The target was a bacterial four helix bundle protein.

Target sequence: MKLEELKVYQISMDLADEVHDLVTQWDHFYKYSTAQQLLDAADSISANISEGFGRFHFKDHKNFLYFSRGSLFETKTWLTKAYRRNLITEEKFNELIEKYNSLGIKLNNYINSIGPKNS

Starting minibinder sequence: SLLQAKAEELKAAIDLDPDWLGTINSLADTGAEKFAKTNPKEGREFARLGEKLFILIQDADEPVTKEDVIAVMEEVLAED

In silico complex, binder last:
Amino acid sequence: MKLEELKVYQISMDLADEVHDLVTQWDHFYKYSTAQQLLDAADSISANISEGFGRFHFKDHKNFLYFSRGSLFETKTWLTKAYRRNLITEEKFNELIEKYNSLGIKLNNYINSIGPKNS
Amino acid sequence: SLLQAKAEELKAAIDLDPDWLGTINSLADTGAEKFAKTNPKEGREFARLGEKLFILIQDADEPVTKEDVIAVMEEVLAED
């Protein structure tokens, strides 16, 4: 099994690219504040998935997936802040929130699928 | 079959194991490895279970339920 075949990894990478393309158009003031926080959170979702994937022990694997889930909630929070600060339209905000909610369902299924390896 | 016996055991215990999906997924992996040489038909059943569970988990747009997993186990048992 390759990391690149994991759908939660693929989707989190693609969504972070969408966020990157969104925030690169923002005014300079917001690039080093709201944009940086949002993009850091979005990038951390896939980064934590990949770090957990490299772990042999299932408890370590799950812990990094919990961190990834935390970063997903942080991403939704920064999207909400960006919307409240008029940096994104209501339509784009709703679109991204729905995509991150859908990712959250898949991430939870993946977390729940990780179990002890008996030898 | 060993998978058939385990499937009935897991169906009976599913509500009692808070980690039931991880338990079933691990059963598929360990069963496929353990029986590959000694009981090849049994080993292939566990391998098919693991493959179908992975597809289910990757493709689901809703929380995976015990009914979803039971259906996958029954599908594997029906195939040989």
């Amino acid at each position: 099994m390759k990391l690149e075949e994991l759908k939660v990894y693929q989707i989190s990478m693609d969504l972070a690219d969408e966020v990157h393309d969104l925030v690169t158009q923002w005014d300079h003031f917001y690039k080093y504040s709201t944009a940086q926080q949002l993009l850091d959170a979005a990038d951390s979702i896939s980064a934590n998935i990949s770090e957990g994937f490299g772990r042999f022990h299932f408890k370590d694997h799950k812990n990094f997936l919990y961190f990834s889930r935390g970063s997903l909630f942080e991403t939704k929070t920064w999207l909400t802040k960006a919307y409240r600060r008029n940096l994104i339209t209501e339509e784009k905000f709703n679109e991204l929130i729905e995509k991150y909610n859908s990712l959250g369902i898949k991430l939870n299924n993946y977390i729940n699928s990780i179990g002890p390896k008996n030898s | 079959s060993l998978l058939q016996a385990k499937a009935e055991e897991l169906k009976a215990a599913i509500d009692l194991d808070p980690d039931w999906l991880g338990t079933i997924n691990s059963l598929a992996d360990t069963g496929a490895e353990k029986f590959a040489k000694t009981n090849p038909k049994e080993g292939r059943e566990f391998a098919r279970l693991g493959e179908k569970l992975f597809i289910l988990i990757q493709d689901a747009d809703e929380p995976v339920t015990k009914e979803d997993v039971i259906a996958v186990m029954e599908e594997v048992l029906a195939e040989d």

All structures and binding outcomes described here were predicted, not measured.

## Trial 1: Positions 27 and 30

The binder's second helix received two changes, leucine 27 to glutamine and threonine 30 to glycine. Leu27 had no consistent target contact, and Thr30 only grazed the target's Asn118. The variant was predicted to be a stronger binder than the starting sequence and became the working design. Both new residues merely brushed Asn118, so the contacts did not explain the gain.

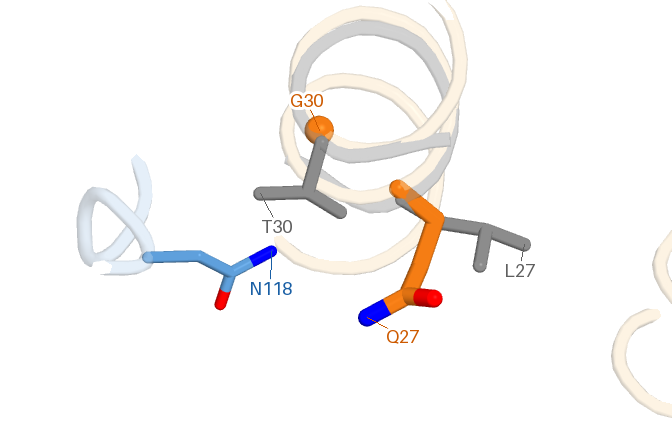
Leucine 27 to glutamine and threonine 30 to glycine, with old side chains gray, new ones orange and the target's Asn118 blue. Each close-up shows one of several predicted models, with close polar atoms joined by dashes; the text follows the consensus of the predictions, so the two can differ.

## Trial 2: Positions 22, 59 and 60

This trial changed glycine 22 to asparagine, aspartate 59 to glutamine and alanine 60 to threonine. Gly22 had shared a backbone hydrogen bond with the target's Asn112. Asp59 had formed a salt bridge with the target's Lys7, and the backbones of Asp59 and Ala60 had bonded to its Lys106. The variant was expected to bind far less avidly than the working design and was dropped. It could not be placed reliably on the target, leaving the cause unclear.

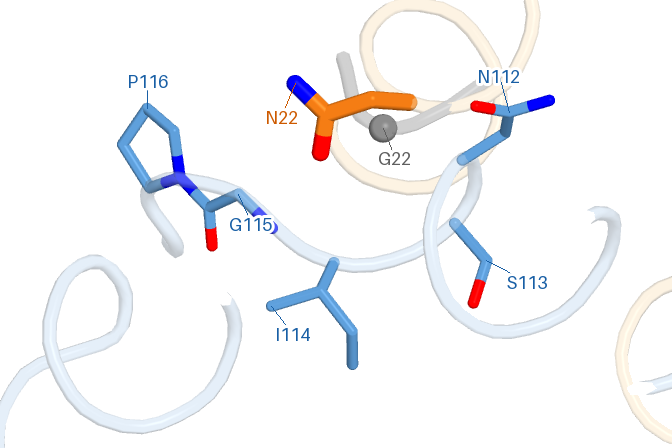
Glycine 22 to asparagine beside the target's Asn112 through Pro116.

## Trial 3: Positions 21, 26 and 61

The changes were leucine 21 to phenylalanine, serine 26 to glycine and aspartate 61 to glutamate. On the target, Leu21 had rested against Asn112 and Ser113, Ser26 had hydrogen-bonded to the Pro116 backbone, and Asp61 had paired with Lys106. When these were introduced, predicted binding improved, and all three were kept.

Phe21 and Glu61 retained the same partners, while Gly26 skimmed the target's Gly115 through Lys117. The binder's Asn25, Asp29 and Ile57 gained packing against the target's Ser113, Lys117 and Tyr110, respectively. Ile57 left the target's Asn109, and the binder's Asp59 lost its bonds to both target lysines. Removing the side chain at 26 may have let the second helix settle closer, though no change was isolated.

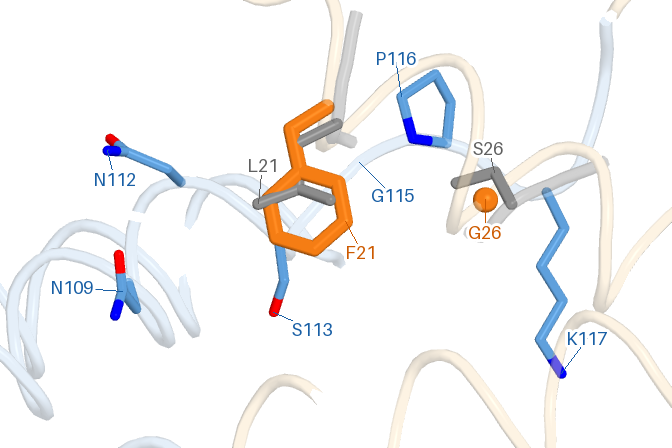
Leucine 21 to phenylalanine and serine 26 to glycine, with the target's Asn112, Ser113 and Pro116.

## Trial 4: Positions 33 and 64

Glutamate 33 to aspartate was paired with valine 64 to glutamate. Glu33 had lightly touched the target's Lys117, while Val64 had held its Asn109 through packing and a backbone hydrogen bond. Taken together, the changes appeared to strongly disfavor predicted binding and were discarded. No dependable complex emerged. A charge at the packing position 64 may have been costly, as may the shorter reach at 33.

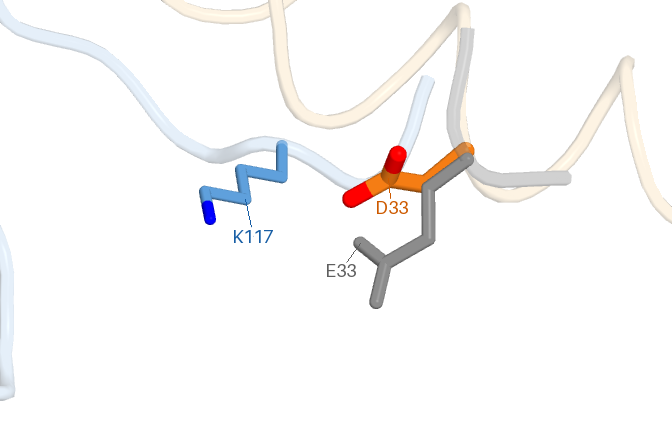
Glutamate 33 to aspartate near the target's Lys117, overlaid on the earlier design's pose.

## Trial 5: Positions 25 and 62

Next came asparagine 25 to aspartate and glutamate 62 to aspartate. Asn25 had hydrogen-bonded to the backbone of the target's Ser113, and the Glu62 backbone to the target's Asn109. Checked in silico, the pair looked like a large downgrade and was set aside. The binder's placement became uncertain. Aspartate lacks asparagine's hydrogen-bond donor, which could have broken the link to Ser113, but position 62 may also have contributed.

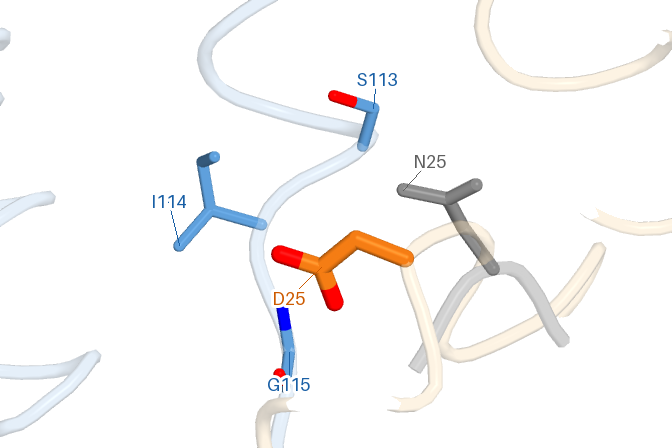
Asparagine 25 to aspartate near the target's Ser113 through Gly115, overlaid on the earlier design's pose.

## Trial 6: Positions 57 and 61

This trial combined isoleucine 57 to proline with glutamate 61 to methionine. Ile57 had leaned on the target's Tyr110 and Ser113, and Glu61 had formed a salt bridge with its Lys106. Computed binding was much weaker, so the working design stood. No trustworthy bound structure was obtained. Proline probably strained the end of the third helix, and uncharged methionine could not have maintained the salt bridge.

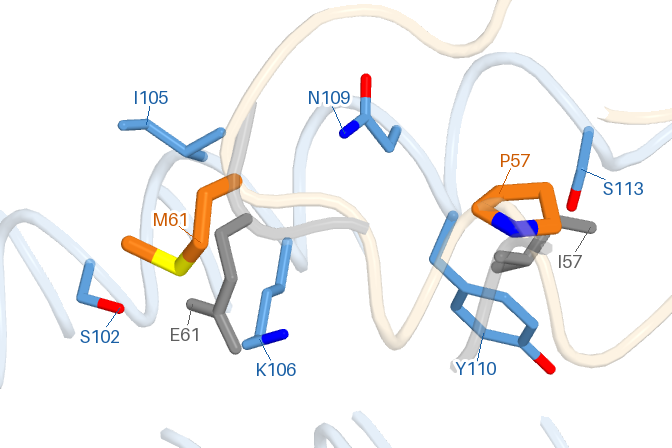
Isoleucine 57 to proline and glutamate 61 to methionine, with the target's Lys106, Tyr110 and Ser113.

## Trial 7: Positions 57 and 64

The changes were isoleucine 57 to valine and valine 64 to isoleucine. Ile57 had contacted the target's Tyr110 and Ser113, and Val64 its Asn109. This variant was predicted to be a stronger binder than the working design and replaced it.

Val57 kept only Tyr110, while Ile64 preserved both the packing and the backbone bond with Asn109. The binder's Phe54 and Gln58 now reached the target's Leu6, and the binder's Pro63 met the target's Ile105, although Asn25 stopped packing against the target's Ser113. Redistributing this small amount of bulk may have seated the third helix and following loop better against nonpolar target residues.

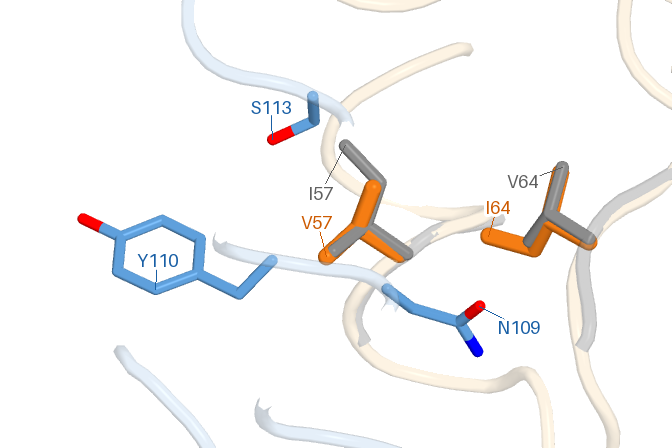
Isoleucine 57 to valine and valine 64 to isoleucine, with the target's Asn109, Tyr110 and Ser113.

## Trial 8: Positions 21 and 61

Phenylalanine 21 to leucine and glutamate 61 to aspartate restored two starting residues. Phe21 had covered the target's Asn112 and Ser113, and Glu61 had paired with its Lys106. The variant was expected to bind less avidly than the working design and was not kept. Both replacements held the same partners, while Val57 gained the target's Ser113 and Gln58 lost its Leu6. The aromatic ring's broader surface, glutamate's longer reach or both apparently mattered.

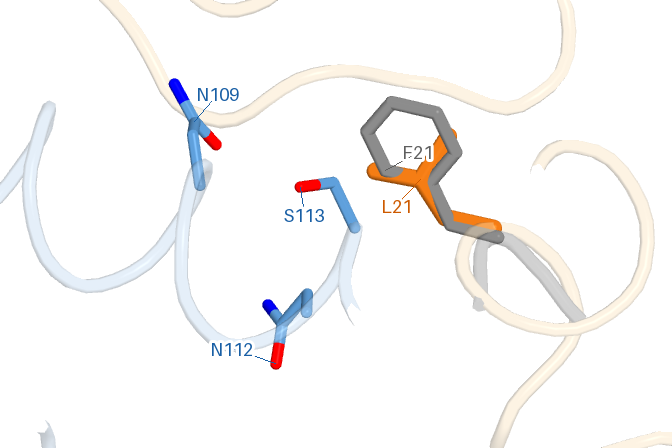
Phenylalanine 21 to leucine beside the target's Asn109, Asn112 and Ser113.

## Trial 9: Positions 22 and 61

Glycine 22 to serine accompanied glutamate 61 to valine. Gly22 had bonded backbone to backbone with the target's Asn112, and Glu61 had bridged to its Lys106. When these entered the working design, predicted binding declined, and neither was retained.

Ser22 kept the bond and added packing against the target's Ile114, but Val61 only grazed its Ile105. The binder's Gly26 and Gly30 gained backbone bonds to the target's Asn118, while Gln58 lost the target's Leu6. The missing salt bridge plausibly outweighed the additions.

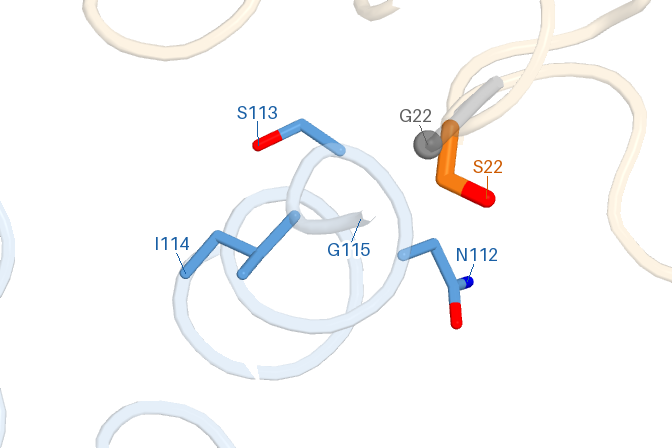
Glycine 22 to serine beside the target's Asn112 through Gly115.

## Trial 10: Positions 26, 61 and 63

This trial changed glycine 26 to glutamine, glutamate 61 to tryptophan and proline 63 to phenylalanine. On the target, Gly26 had skimmed Gly115 through Lys117, Glu61 had paired with Lys106, and Pro63 had rested on Ile105. Together, the changes appeared to heavily disfavor modelled binding and were dropped. No clear binding arrangement emerged. Added bulk, lost charge and a less rigid loop were all possible causes.

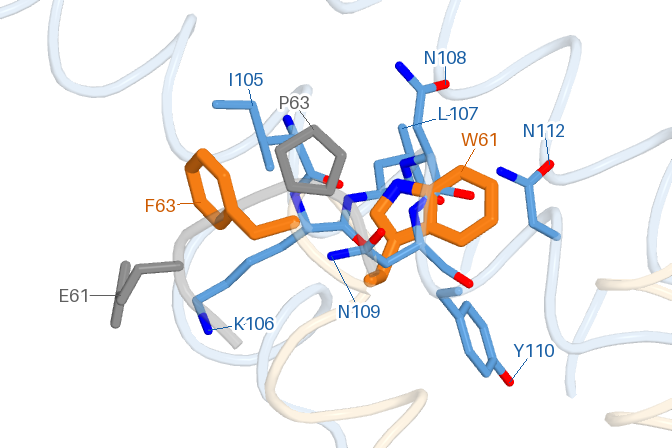
Glutamate 61 to tryptophan and proline 63 to phenylalanine near the target's Ile105, Lys106 and Asn109, overlaid on the earlier design's pose.

## Trial 11: Positions 26 and 57

Glycine 26 to arginine came with valine 57 to isoleucine. Gly26 had lain lightly against the target's Gly115 through Lys117, and Val57 had packed against its Tyr110. In silico, this looked like a major downgrade, and it was discarded.

Arg26 pressed against the target's Phe58, Gly115 and Pro116, and Ile57 regained its Ser113. However, the binder's Asp29 and Phe54 lost their packing with the target's Lys117 and Leu6, respectively. The larger side chains may have made local contacts at the expense of the overall fit.

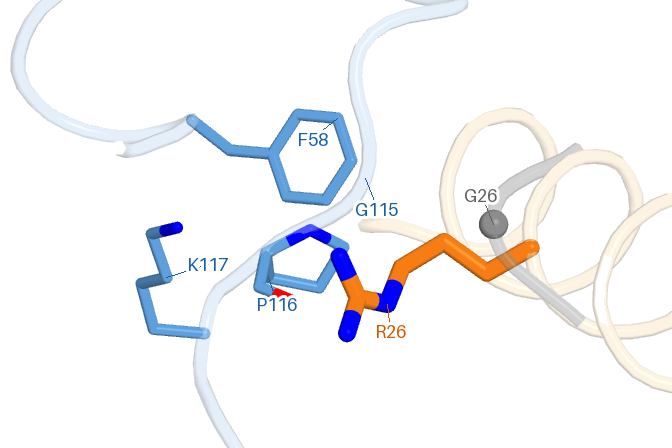
Glycine 26 to arginine with the target's Phe58, Gly115, Pro116 and Lys117.

## Trial 12: Positions 21, 22 and 38

The changes were phenylalanine 21 to leucine, glycine 22 to histidine and threonine 38 to valine. Phe21 had lain against the target's Asn112 and Ser113, Gly22 had bonded to Asn112, and Thr38 had no lasting contact. Computed binding was far weaker, and none was kept.

Leu21 and His22 preserved those contacts, His22 also spread over the target's Ser113 through Gly115, and Val38 remained unengaged. Other gains included a salt bridge from Asp59 to the target's Lys7, but the binder's Phe54 and Gln58 both lost the target's Leu6. Bulk at 22 may have tilted the binder away from that leucine.

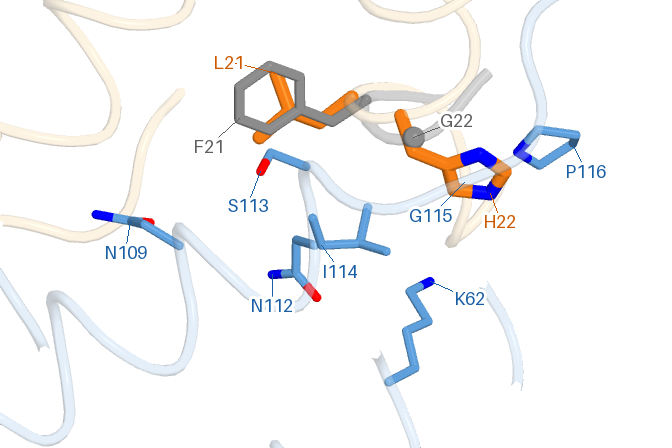
Glycine 22 to histidine and phenylalanine 21 to leucine, with the target's Asn112 through Pro116.

## Trial 13: Positions 25, 26 and 60

This trial introduced asparagine 25 to histidine, glycine 26 to glutamate and alanine 60 to valine. On the target, Asn25 had bonded to the Ser113 backbone, Gly26 had brushed the loop around Pro116, and Ala60 had bonded through its backbone to Lys106. The variant was predicted to be a much weaker binder and was set aside.

Both hydrogen bonds survived, and Glu26 packed against Pro116. Yet the target's Lys117 lost its packing with Asp29 and a salt bridge with Glu33, and its Leu6 lost Gln58. A side chain at 26 may again have displaced the target's loop.

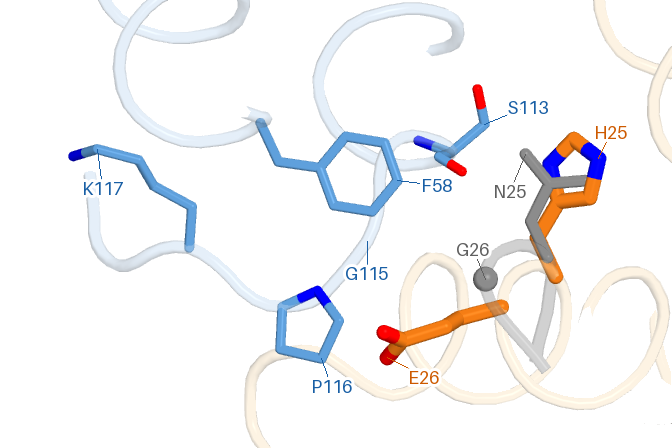
Glycine 26 to glutamate and asparagine 25 to histidine, with the target's Ser113, Pro116 and Lys117.

## Trial 14: Positions 30 and 64

Glycine 30 to threonine was combined with isoleucine 64 to valine. Gly30 had grazed the target's Lys117, and Ile64 had packed against and bonded to its Asn109. The variant was expected to bind less avidly, so the working design stayed.

Val64 kept both interactions, and the binder's Val57 also reached Asn109. Thr30 brushed the target's Lys117 through Ser119, while Glu33 lost its salt bridge to Lys117. Threonine may have nudged that lysine aside, though the smaller residue at 64 could also have mattered.

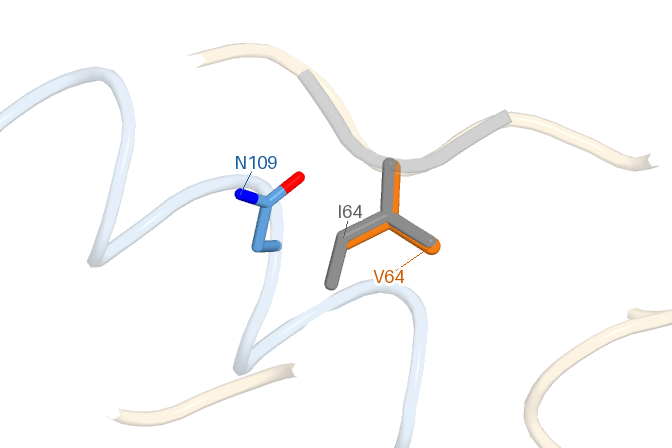
Isoleucine 64 to valine beside the target's Asn109.

## Trial 15: Positions 54, 61 and 63

The changes were phenylalanine 54 to tryptophan, glutamate 61 to glutamine and proline 63 to asparagine. On the target, Phe54 had nestled against Met1 and Leu6, Glu61 had paired with Lys106, and Pro63 had touched Ile105. When these were introduced, predicted binding declined sharply, and all were dropped. The complex could not be modelled with confidence. An oversized ring, a neutralized charge or lost proline packing could each have contributed.

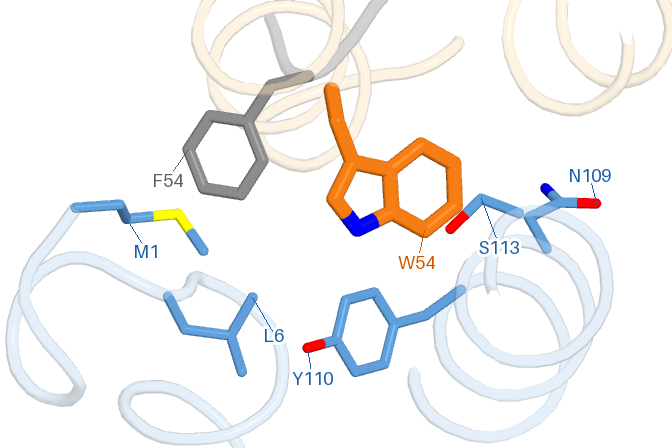
Phenylalanine 54 to tryptophan with the target's Met1, Leu6 and Tyr110.

## Trial 16: Positions 27 and 64

Glutamine 27 to tyrosine accompanied isoleucine 64 to glutamine. In the working design, Gln27 had hydrogen-bonded to the target's Asn118 backbone and rested on its Ser119, while Ile64 had held its Asn109. Taken together, the changes appeared to greatly disfavor computed binding and were discarded. No reliable placement was found. As in trial 4, a polar residue at 64 was a plausible cause, but it was never tested alone.

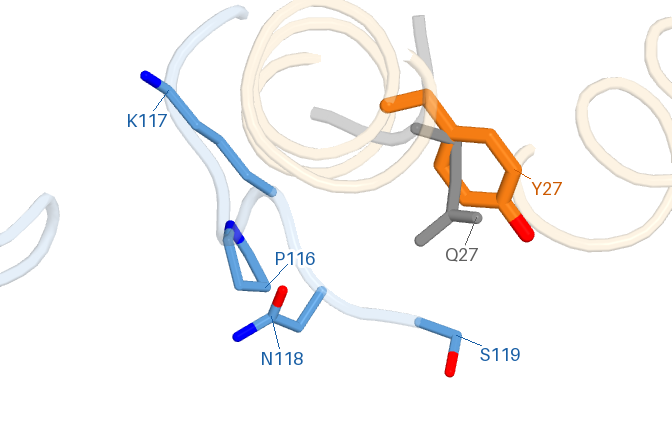
Glutamine 27 to tyrosine near the target's Pro116 through Ser119, overlaid on the earlier design's pose.

## Trial 17: Positions 27 and 59

This trial changed glutamine 27 to methionine and aspartate 59 to glutamate. Gln27 had engaged the target's Asn118 and Ser119, while Asp59 had only grazed its Lys106. Checked in silico, the pair looked like a wash, and the working design was retained.

Met27 just brushed Asn118, as Glu59 did Lys106. The binder's Gly26 gained a backbone bond to Asn118 and its Lys34 reached Ser119, perhaps offsetting the lost glutamine contacts.

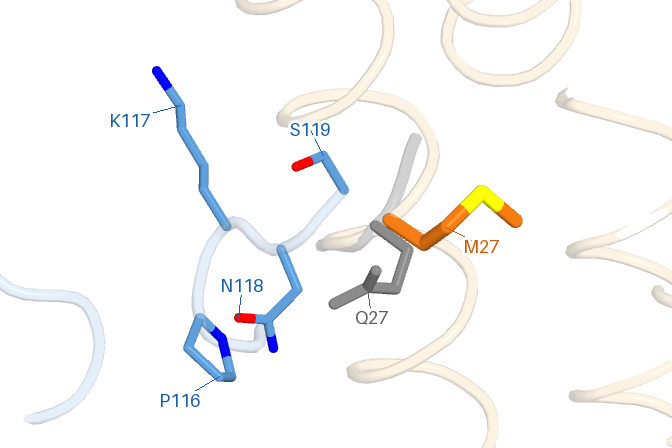
Glutamine 27 to methionine beside the target's Pro116 through Ser119.

## Trial 18: Positions 58 and 60

Glutamine 58 to asparagine was paired with alanine 60 to glutamate. Gln58 had packed against the target's Leu6 and Lys7 and bonded to the Lys7 backbone, and both binder residues had made backbone bonds to the target's Lys106. Computed binding was much weaker, and the pair was not kept.

Those contacts persisted, Asn58 added a bond to the target's Glu5 backbone, and the binder's Asp59 regained its Lys7 salt bridge. The contacts did not explain the loss, though another carboxylate in an already acidic loop may have been unfavorable.

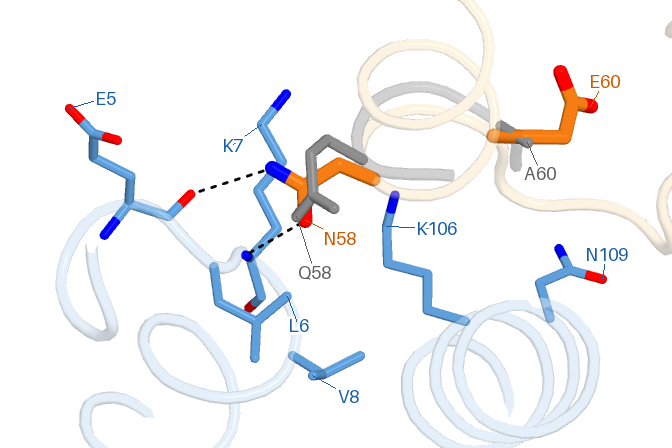
Glutamine 58 to asparagine and alanine 60 to glutamate, with the target's Glu5, Leu6, Lys7 and Lys106.

## The resulting design

The best design was the one from trial 7, which also carried the changes from trials 1 and 3. It was predicted to bind far better than the start, with a confidently modelled interface.

Final sequence: SLLQAKAEELKAAIDLDPDWFGTINGQADGGAEKFAKTNPKEGREFARLGEKLFILVQDAEEPITKEDVIAVMEEVLAED

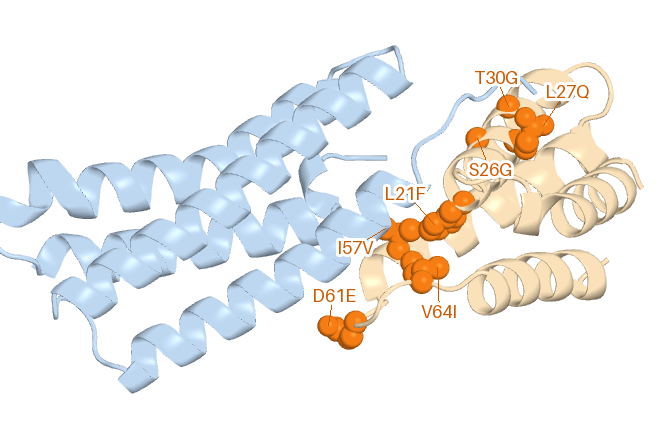
The final complex, with the target pale blue, the binder pale orange and side chains that differ from the start as orange spheres.

## What the predictions favored

Along the target's Asn112 through Ser119, the predictions favored a binder helix with Phe21 for packing, Asn25 as a hydrogen-bond donor, and Asp29 and Glu33 beside the target's Lys117. Glycine was preferred at 22, 26 and 30, probably because it allowed a close approach.

Further along the binder, they favored Phe54 and Gln58 against the target's Leu6 and a compact Val57 against its Tyr110. The following loop did best with Glu61, Pro63 and Ile64 facing the target's Lys106, Ile105 and Asn109, respectively, supported by backbone hydrogen bonds from binder positions 60, 62 and 64.

The predictions argued against bulk at the three glycines, uncharged residues at 61, polar residues at 64 and proline at 57. Every trial combined changes, so these preferences remained inferences. Extra local contacts did not improve predicted binding in any variant that loosened the hold on the target's Leu6 or Lys117.